The starting design was a 118-residue nanobody directed at a DUF596 domain-containing protein from Enterobacterales. Nothing was measured: all structures and effects on binding were computed.

Target sequence: MLTEQQYMERKDTLEGLSMGNLWKNIDPDSVDGRKTLSFDEEKDIFLWFLHQLLSDGTARLASNDVFLPGTVEEQINNFKNVFPKNQDEMDAGAFDGYWFLTEKCPGGIVWIHEDGYQDWT

Starting nanobody: QWQLVESGGGLVQAGGSLRLSCTASGFISRGIPMGWYRQTAGNEREWVAFIHSNGSTNYADSVKGRFTISRDNAKNTVYLQMNSLKPEDTAVYYCATLNGAATRPLSWGQGTPVTVSS

Modelled complex:
Amino acid sequence: MLTEQQYMERKDTLEGLSMGNLWKNIDPDSVDGRKTLSFDEEKDIFLWFLHQLLSDGTARLASNDVFLPGTVEEQINNFKNVFPKNQDEMDAGAFDGYWFLTEKCPGGIVWIHEDGYQDWT
Amino acid sequence: QWQLVESGGGLVQAGGSLRLSCTASGFISRGIPMGWYRQTAGNEREWVAFIHSNGSTNYADSVKGRFTISRDNAKNTVYLQMNSLKPEDTAVYYCATLNGAATRPLSWGQGTPVTVSS
């Protein structure tokens, strides 16, 4: 997983992105959009990163203008239970990260700014 | 609360162009992810183009270089510019909003038919 310094840098770099774009950009070492990690490695880093964002209050999850219920752990476990098993399921017949736009995805990301401004994706 | 109305379809000869519009009634928050799909009789809907909340786009391989999706937030409208049309593009075209933090679960318009004659 990322170090604390790597997490803080990635958090700043990725702020404002939707879930699918966050997923596509989670691998800092990719070149010209080529993936350097396996699907399971990307999934593990992505879910860990999402967990940190929720835990430290940088982001919340929402669907249809309503914040998702439950603890951070419950929300992450819901993602784990329904997460695509492989890249074909993540693409869902369209493009990398399309799954996050489907009804199978539990919610989208809301970025919470220090002044209280919320960036709803 | 969201109602989507597609327009701009019609009959066109191969090689021609059409511009489809998808206008949302009601309130639409900036950056809603939206897509275009198409369907021929007896087949499942096929994804065509998508515009992300941040304005970036994706296209199906069959339409890359010929179709362009764009958005005009002031008019609550998403467009699909279709150039170099082929008979294979004949279908009913649908727009849709997709899941996001601010958006409703998947919602569809009624569709606008496009016929490309050879």

Residues are numbered sequentially along each chain, not by an antibody scheme. The binder's W47, F50, H52 and N58 gathered around target F95, while its P33, F50, L98 and N99 lay against target L101, and its Y37 hydrogen-bonded to target Y98. In CDR3, A101 nestled among target A62, G108 and W120 and made backbone hydrogen bonds to target N64, D65 and T121.

## Variant 1: H52L, N99S, A101G

With H52L, N99S and A101G, the binder was predicted to bind far less readily than the start. The original residues had rested against target F95, L101 and W120, respectively. The variant could not be placed reliably, and no single change could be blamed.

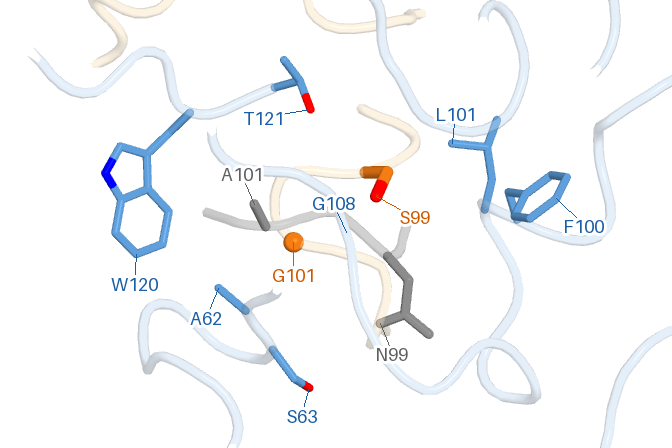
A101G and N99S near target A62, L101 and W120, with old side chains gray, new ones orange and target residues blue. In every panel, a dashed line is a polar contact in that particular model; the text follows the consensus of the predictions, so the two can differ.

## Variant 2: N99S

The N99S variant was expected to bind about as tightly as the start, which remained the running best. Serine kept the backbone hydrogen bond to target L101 but gave up packing against L101 and T102 and a hydrogen bond to T102. Those side-chain contacts apparently mattered little.

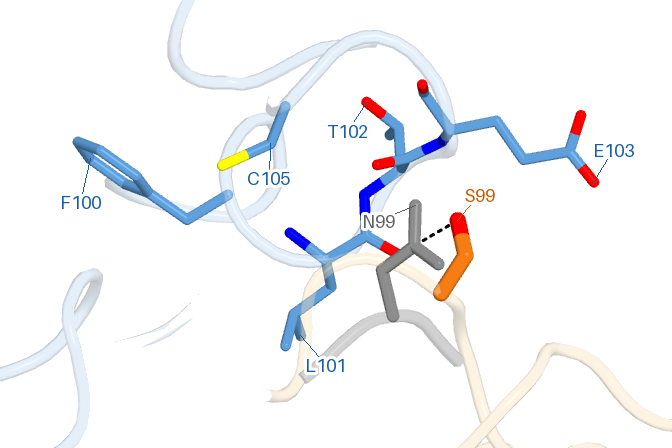
N99S beside target L101 and T102.

## Variant 3: N99Y, G100L

According to the prediction, N99Y with G100L made the binder worse at holding the target. Binder G100 had grazed target A62, G108 and T121. Larger side chains may have crowded this stretch, although no dependable structure was available to show it.

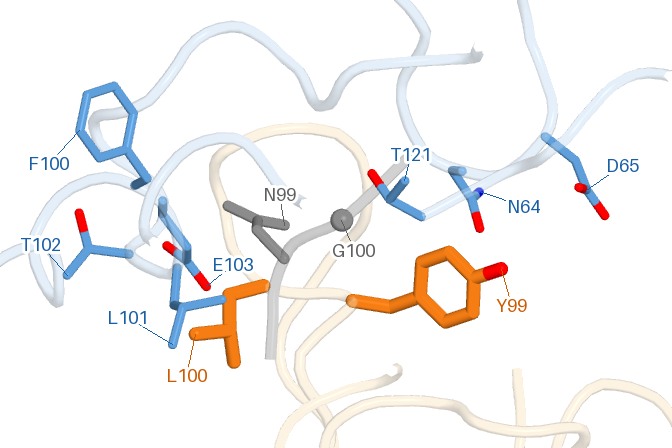
N99Y and G100L, laid onto the earlier design's pose, near target N64, L101 and T121.

## Variant 4: R30N, N54Y, S56Y

Carrying R30N, N54Y and S56Y, the binder was predicted to bind less readily. Its R30 had only brushed target Y117, and its N54 and S56 target N21. Such light contacts did not explain the loss, and the variant's placement was uncertain.

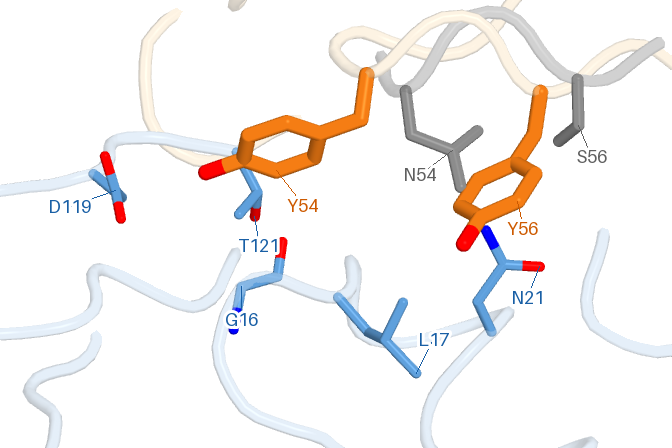
N54Y and S56Y near target L17 and N21.

## Variant 5: T103R

The T103R variant was expected to bind more weakly than the running best. Binder T103 had paired its backbone with that of target N64. A long, charged arginine may have been hard to accommodate there, but its contacts could not be established.

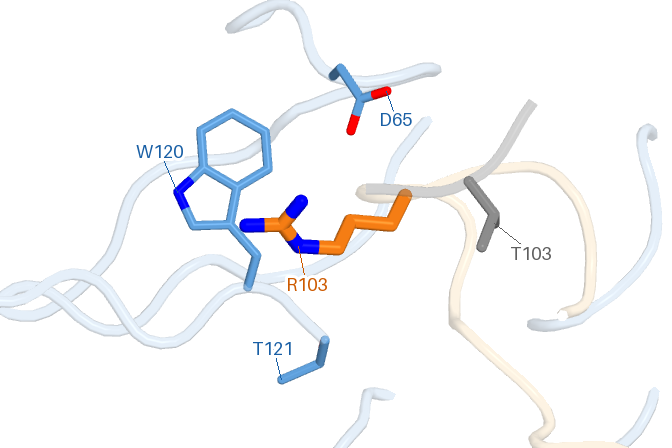
T103R near target D65, W120 and T121.

## Variant 6: N99I

In the prediction, N99I left the binder worse at holding the target. No trustworthy pose emerged. Since serine had been tolerated, the likelier cause was isoleucine's branched, nonpolar bulk beside the backbone bond to target L101, rather than removal of the amide.

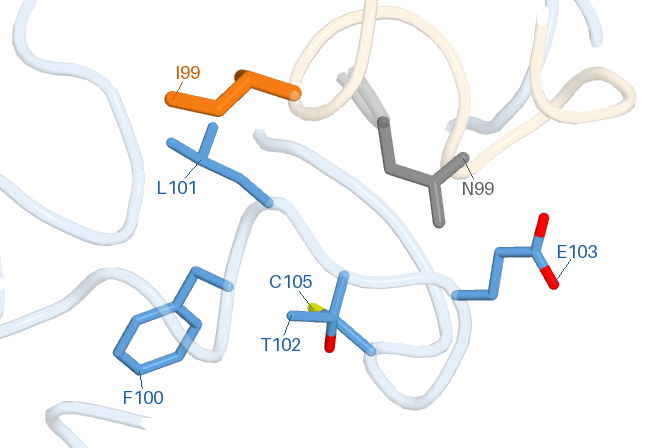
N99I, laid onto the earlier design's pose, beside target L101 and T102.

## Variant 7: L98F

With L98F, the binder was predicted to bind more readily, and it became the running best. Like leucine, phenylalanine leaned on target L101, and its broader ring plausibly covered that nonpolar side chain better. The pose also shifted: binder N99 lost its contacts with target L101 and its hydrogen bond to T102, while binder T103 gained backbone bonds to target T102 and E103 and packing against C105.

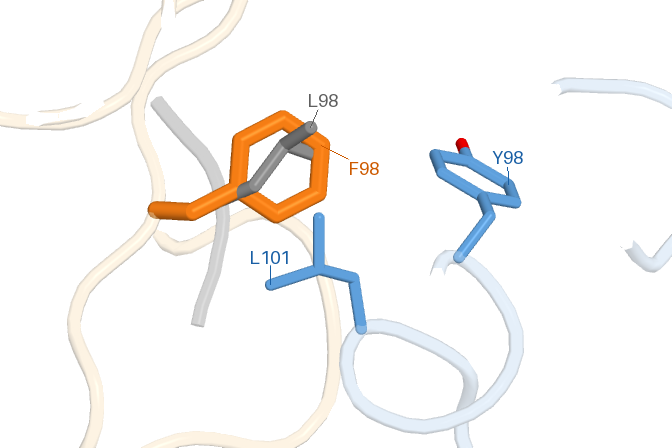
L98F near target Y98 and L101, with the old binder laid onto the new pose.

## Variant 8: H52Q

Adding H52Q was expected to make binding far weaker. Binder H52 had sat against target F95, and flexible glutamine may have been a poor substitute for a flat ring beside that aromatic side chain. The variant had no well-defined binding mode.

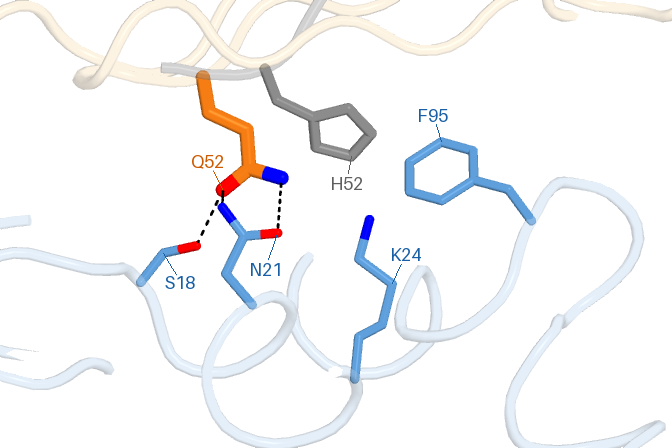
H52Q near target N21, K24 and F95.

## Variant 9: S53G, T103V, P105V

According to the prediction, S53G, T103V and P105V made the binder far better at holding the target, and all three were carried forward. Binder S53 had lacked a stable contact, whereas the G53 backbone hydrogen-bonded to target N21. Binder position 103 left target T102, E103, C105 and G107 to pack against N64 and D65, with a backbone bond to D65. Binder V105, like the proline, only skimmed target L101.

In the shifted pose, binder R30 bonded to the target E15 backbone, binder N54 bonded to target N21, and binder F50 reached target Y98, although binder R104 left target E103. Glycine's flexibility and the removal of proline may have let the loops resettle, but no change was tested alone.

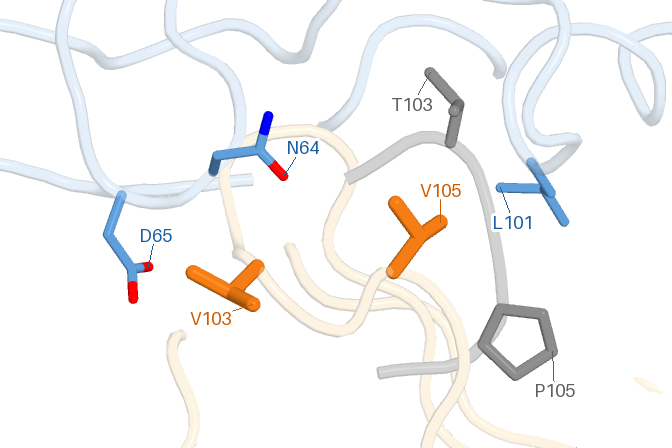
T103V and P105V near target N64, D65 and L101, with the old binder laid onto the new pose.

## Variant 10: S56R, G100L

Given S56R and G100L, the binder was predicted to bind far less readily. Its G100 had by then been pairing with the backbones of target G108 and T121, probably leaving little room for leucine. Arginine might also have been repelled by target K24, which S56 had lightly touched. Without a reliable pose, both explanations remained tentative.

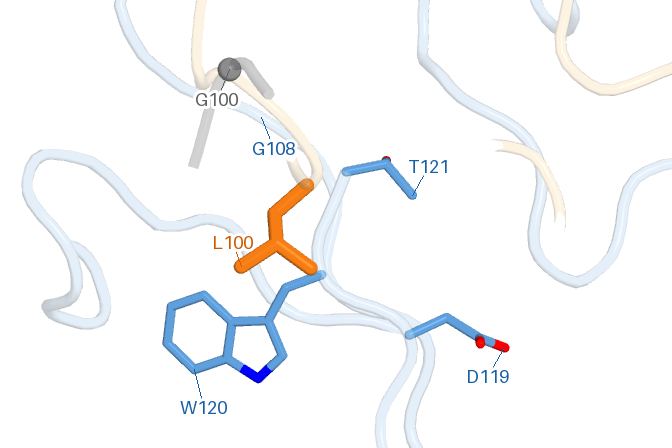
G100L, laid onto the earlier design's pose, near target G108 and T121.

## Variant 11: N99S

On this background, the N99S variant was expected to bind about as tightly as the running best, and it was not retained. Asparagine had bonded to the target W120 backbone and rested against T121. Serine bonded to the T121 backbone instead, apparently an even exchange.

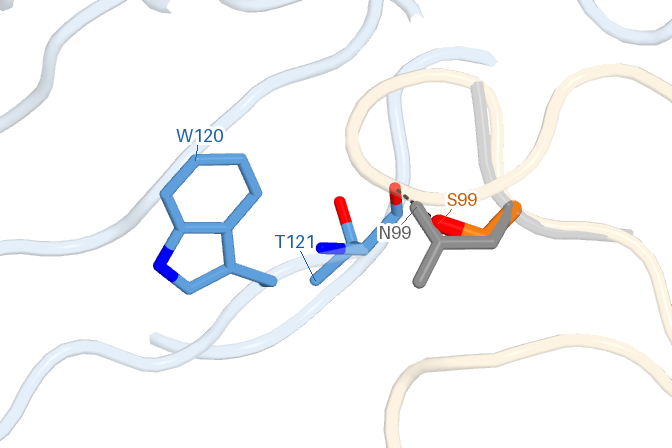
N99S beside target W120 and T121.

## Variant 12: N58D, L106S

In the prediction, N58D with L106S improved the binder's hold, giving a new running best. Binder D58 preserved the packing against target F95 and added a salt bridge to target K24, which neutral asparagine could not form. Binder position 106 made no persistent contact before or after, so the charge pair was the likelier contributor, though it was not isolated.

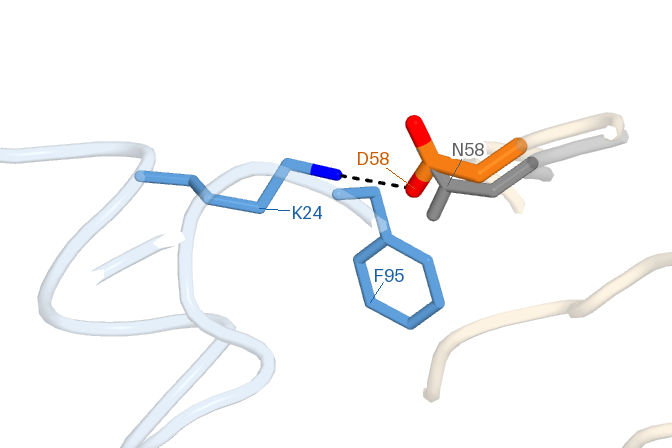
N58D beside target K24 and F95.

## Variant 13: A101V

With A101V, the binder was predicted to bind less readily. Valine still met target A62 and W120 but traded G108 for G107 and lost the backbone bonds to N64 and D65. Binder N54, N99 and V103 also lost contacts, suggesting that the extra bulk displaced the loop from a snug site.

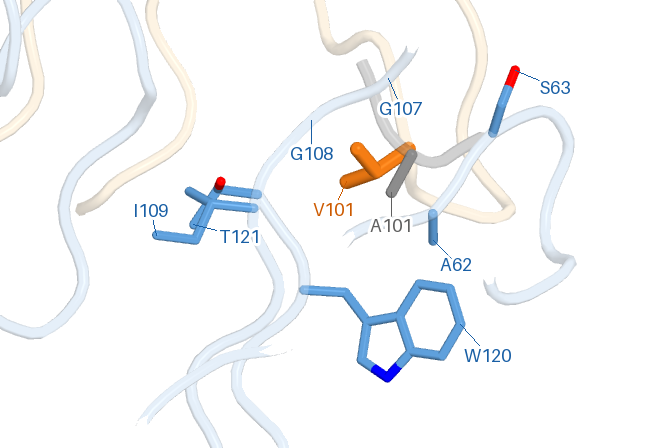
A101V among target A62, G107, G108 and W120.

## Variant 14: S29D, F98Y, A101G

The variant combining S29D, F98Y and A101G was expected to bind far more weakly. Binder G101 kept its backbone bonds but lacked alanine's methyl packing against target A62, G108 and W120. Binder D29 brought a like charge near target D119, and binder N54 moved from target N21 to L17. Binder Y98 still contacted target L101. Lost packing and repulsion could both have contributed.

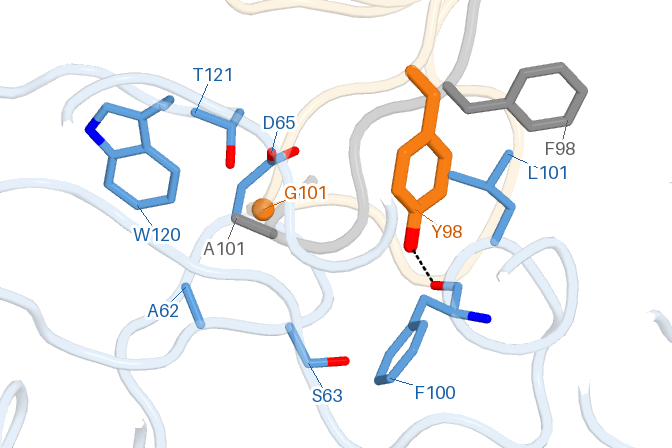
A101G and F98Y near target A62, L101 and W120.

## Variant 15: R30T, G100T, A101H

According to the prediction, R30T, G100T and A101H made the binder far worse at holding the target. The three positions lost hydrogen bonds to the backbones of target E15, G108 and D65, respectively, and binder F50 left target Y98. New bonds, including those from binder T100 and H101 to target T121, apparently did not compensate.

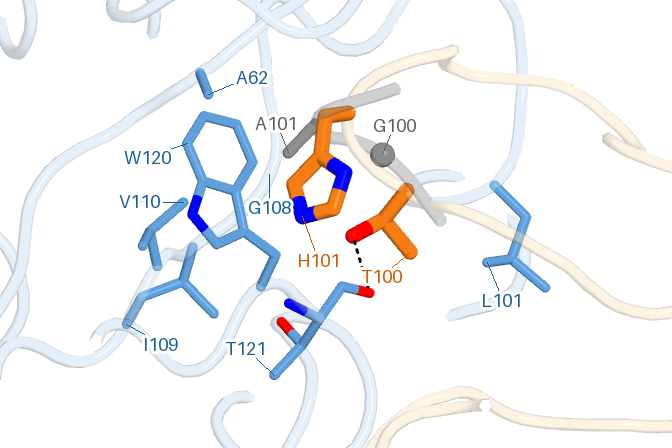
A101H and G100T near target A62, G108, W120 and T121.

## Variant 16: S29E, N99I, G100L

Bearing S29E, N99I and G100L, the binder was predicted to bind far less readily. Its E29 gained a hydrogen bond to target Y117, but I99 lost the bond to target W120 and L100 the bond to target G108. Binder F50 and N54 also shed contacts, consistent with a bulkier CDR3 unsettling the wider interface.

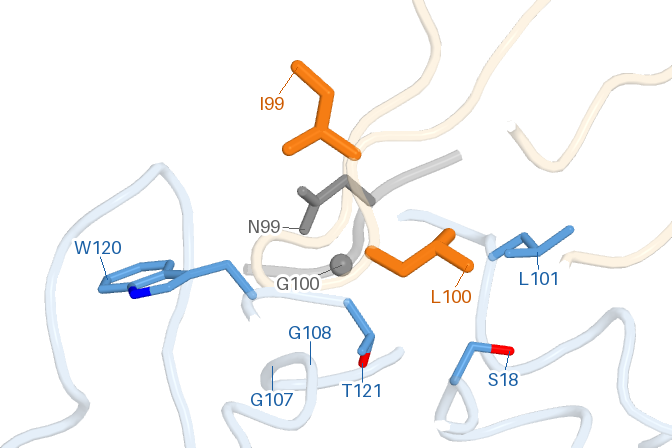
G100L and N99I near target G108, W120 and T121.

## What the predictions favored

The best design overall was variant 12, predicted to bind far better than the start. It carried S53G, N58D, L98F, T103V, P105V and L106S.

Final nanobody: QWQLVESGGGLVQAGGSLRLSCTASGFISRGIPMGWYRQTAGNEREWVAFIHGNGSTDYADSVKGRFTISRDNAKNTVYLQMNSLKPEDTAVYYCATFNGAAVRVSSWGQGTPVTVSS

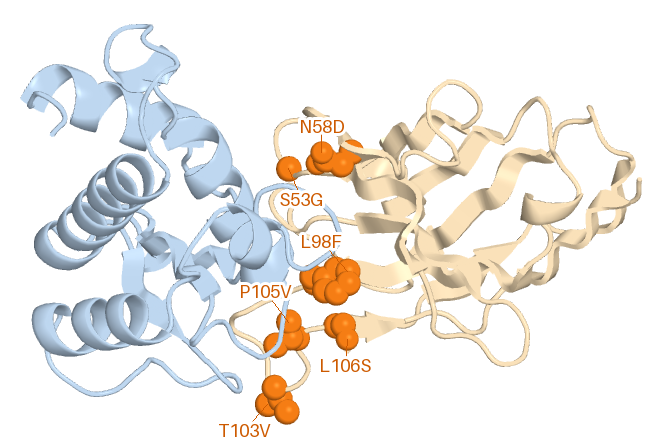
The whole final complex, with the target pale blue, the binder pale orange and side chains that differ from the start as orange spheres.

The predictions favored rings at binder W47, F50, H52 and F98 over the target's F95 and L101 patch. Beside it, they favored designs with an acidic D58 facing target K24, and with G53 and N54 hydrogen-bonding to target N21. CDR3 did best with glycine at 100 for backbone pairing with target G108 and T121, alanine at 101 against target A62 and W120, and a small polar asparagine or serine at 99. Binder V103, introduced with other changes, lay against target N64 and D65.

The single changes to avoid, by prediction, were glutamine at binder position 52, isoleucine at 99, valine at 101 and arginine at 103. Larger residues at 100, glycine or histidine at 101, and acidic residues at 29 were also disfavored, although only in combination with other changes.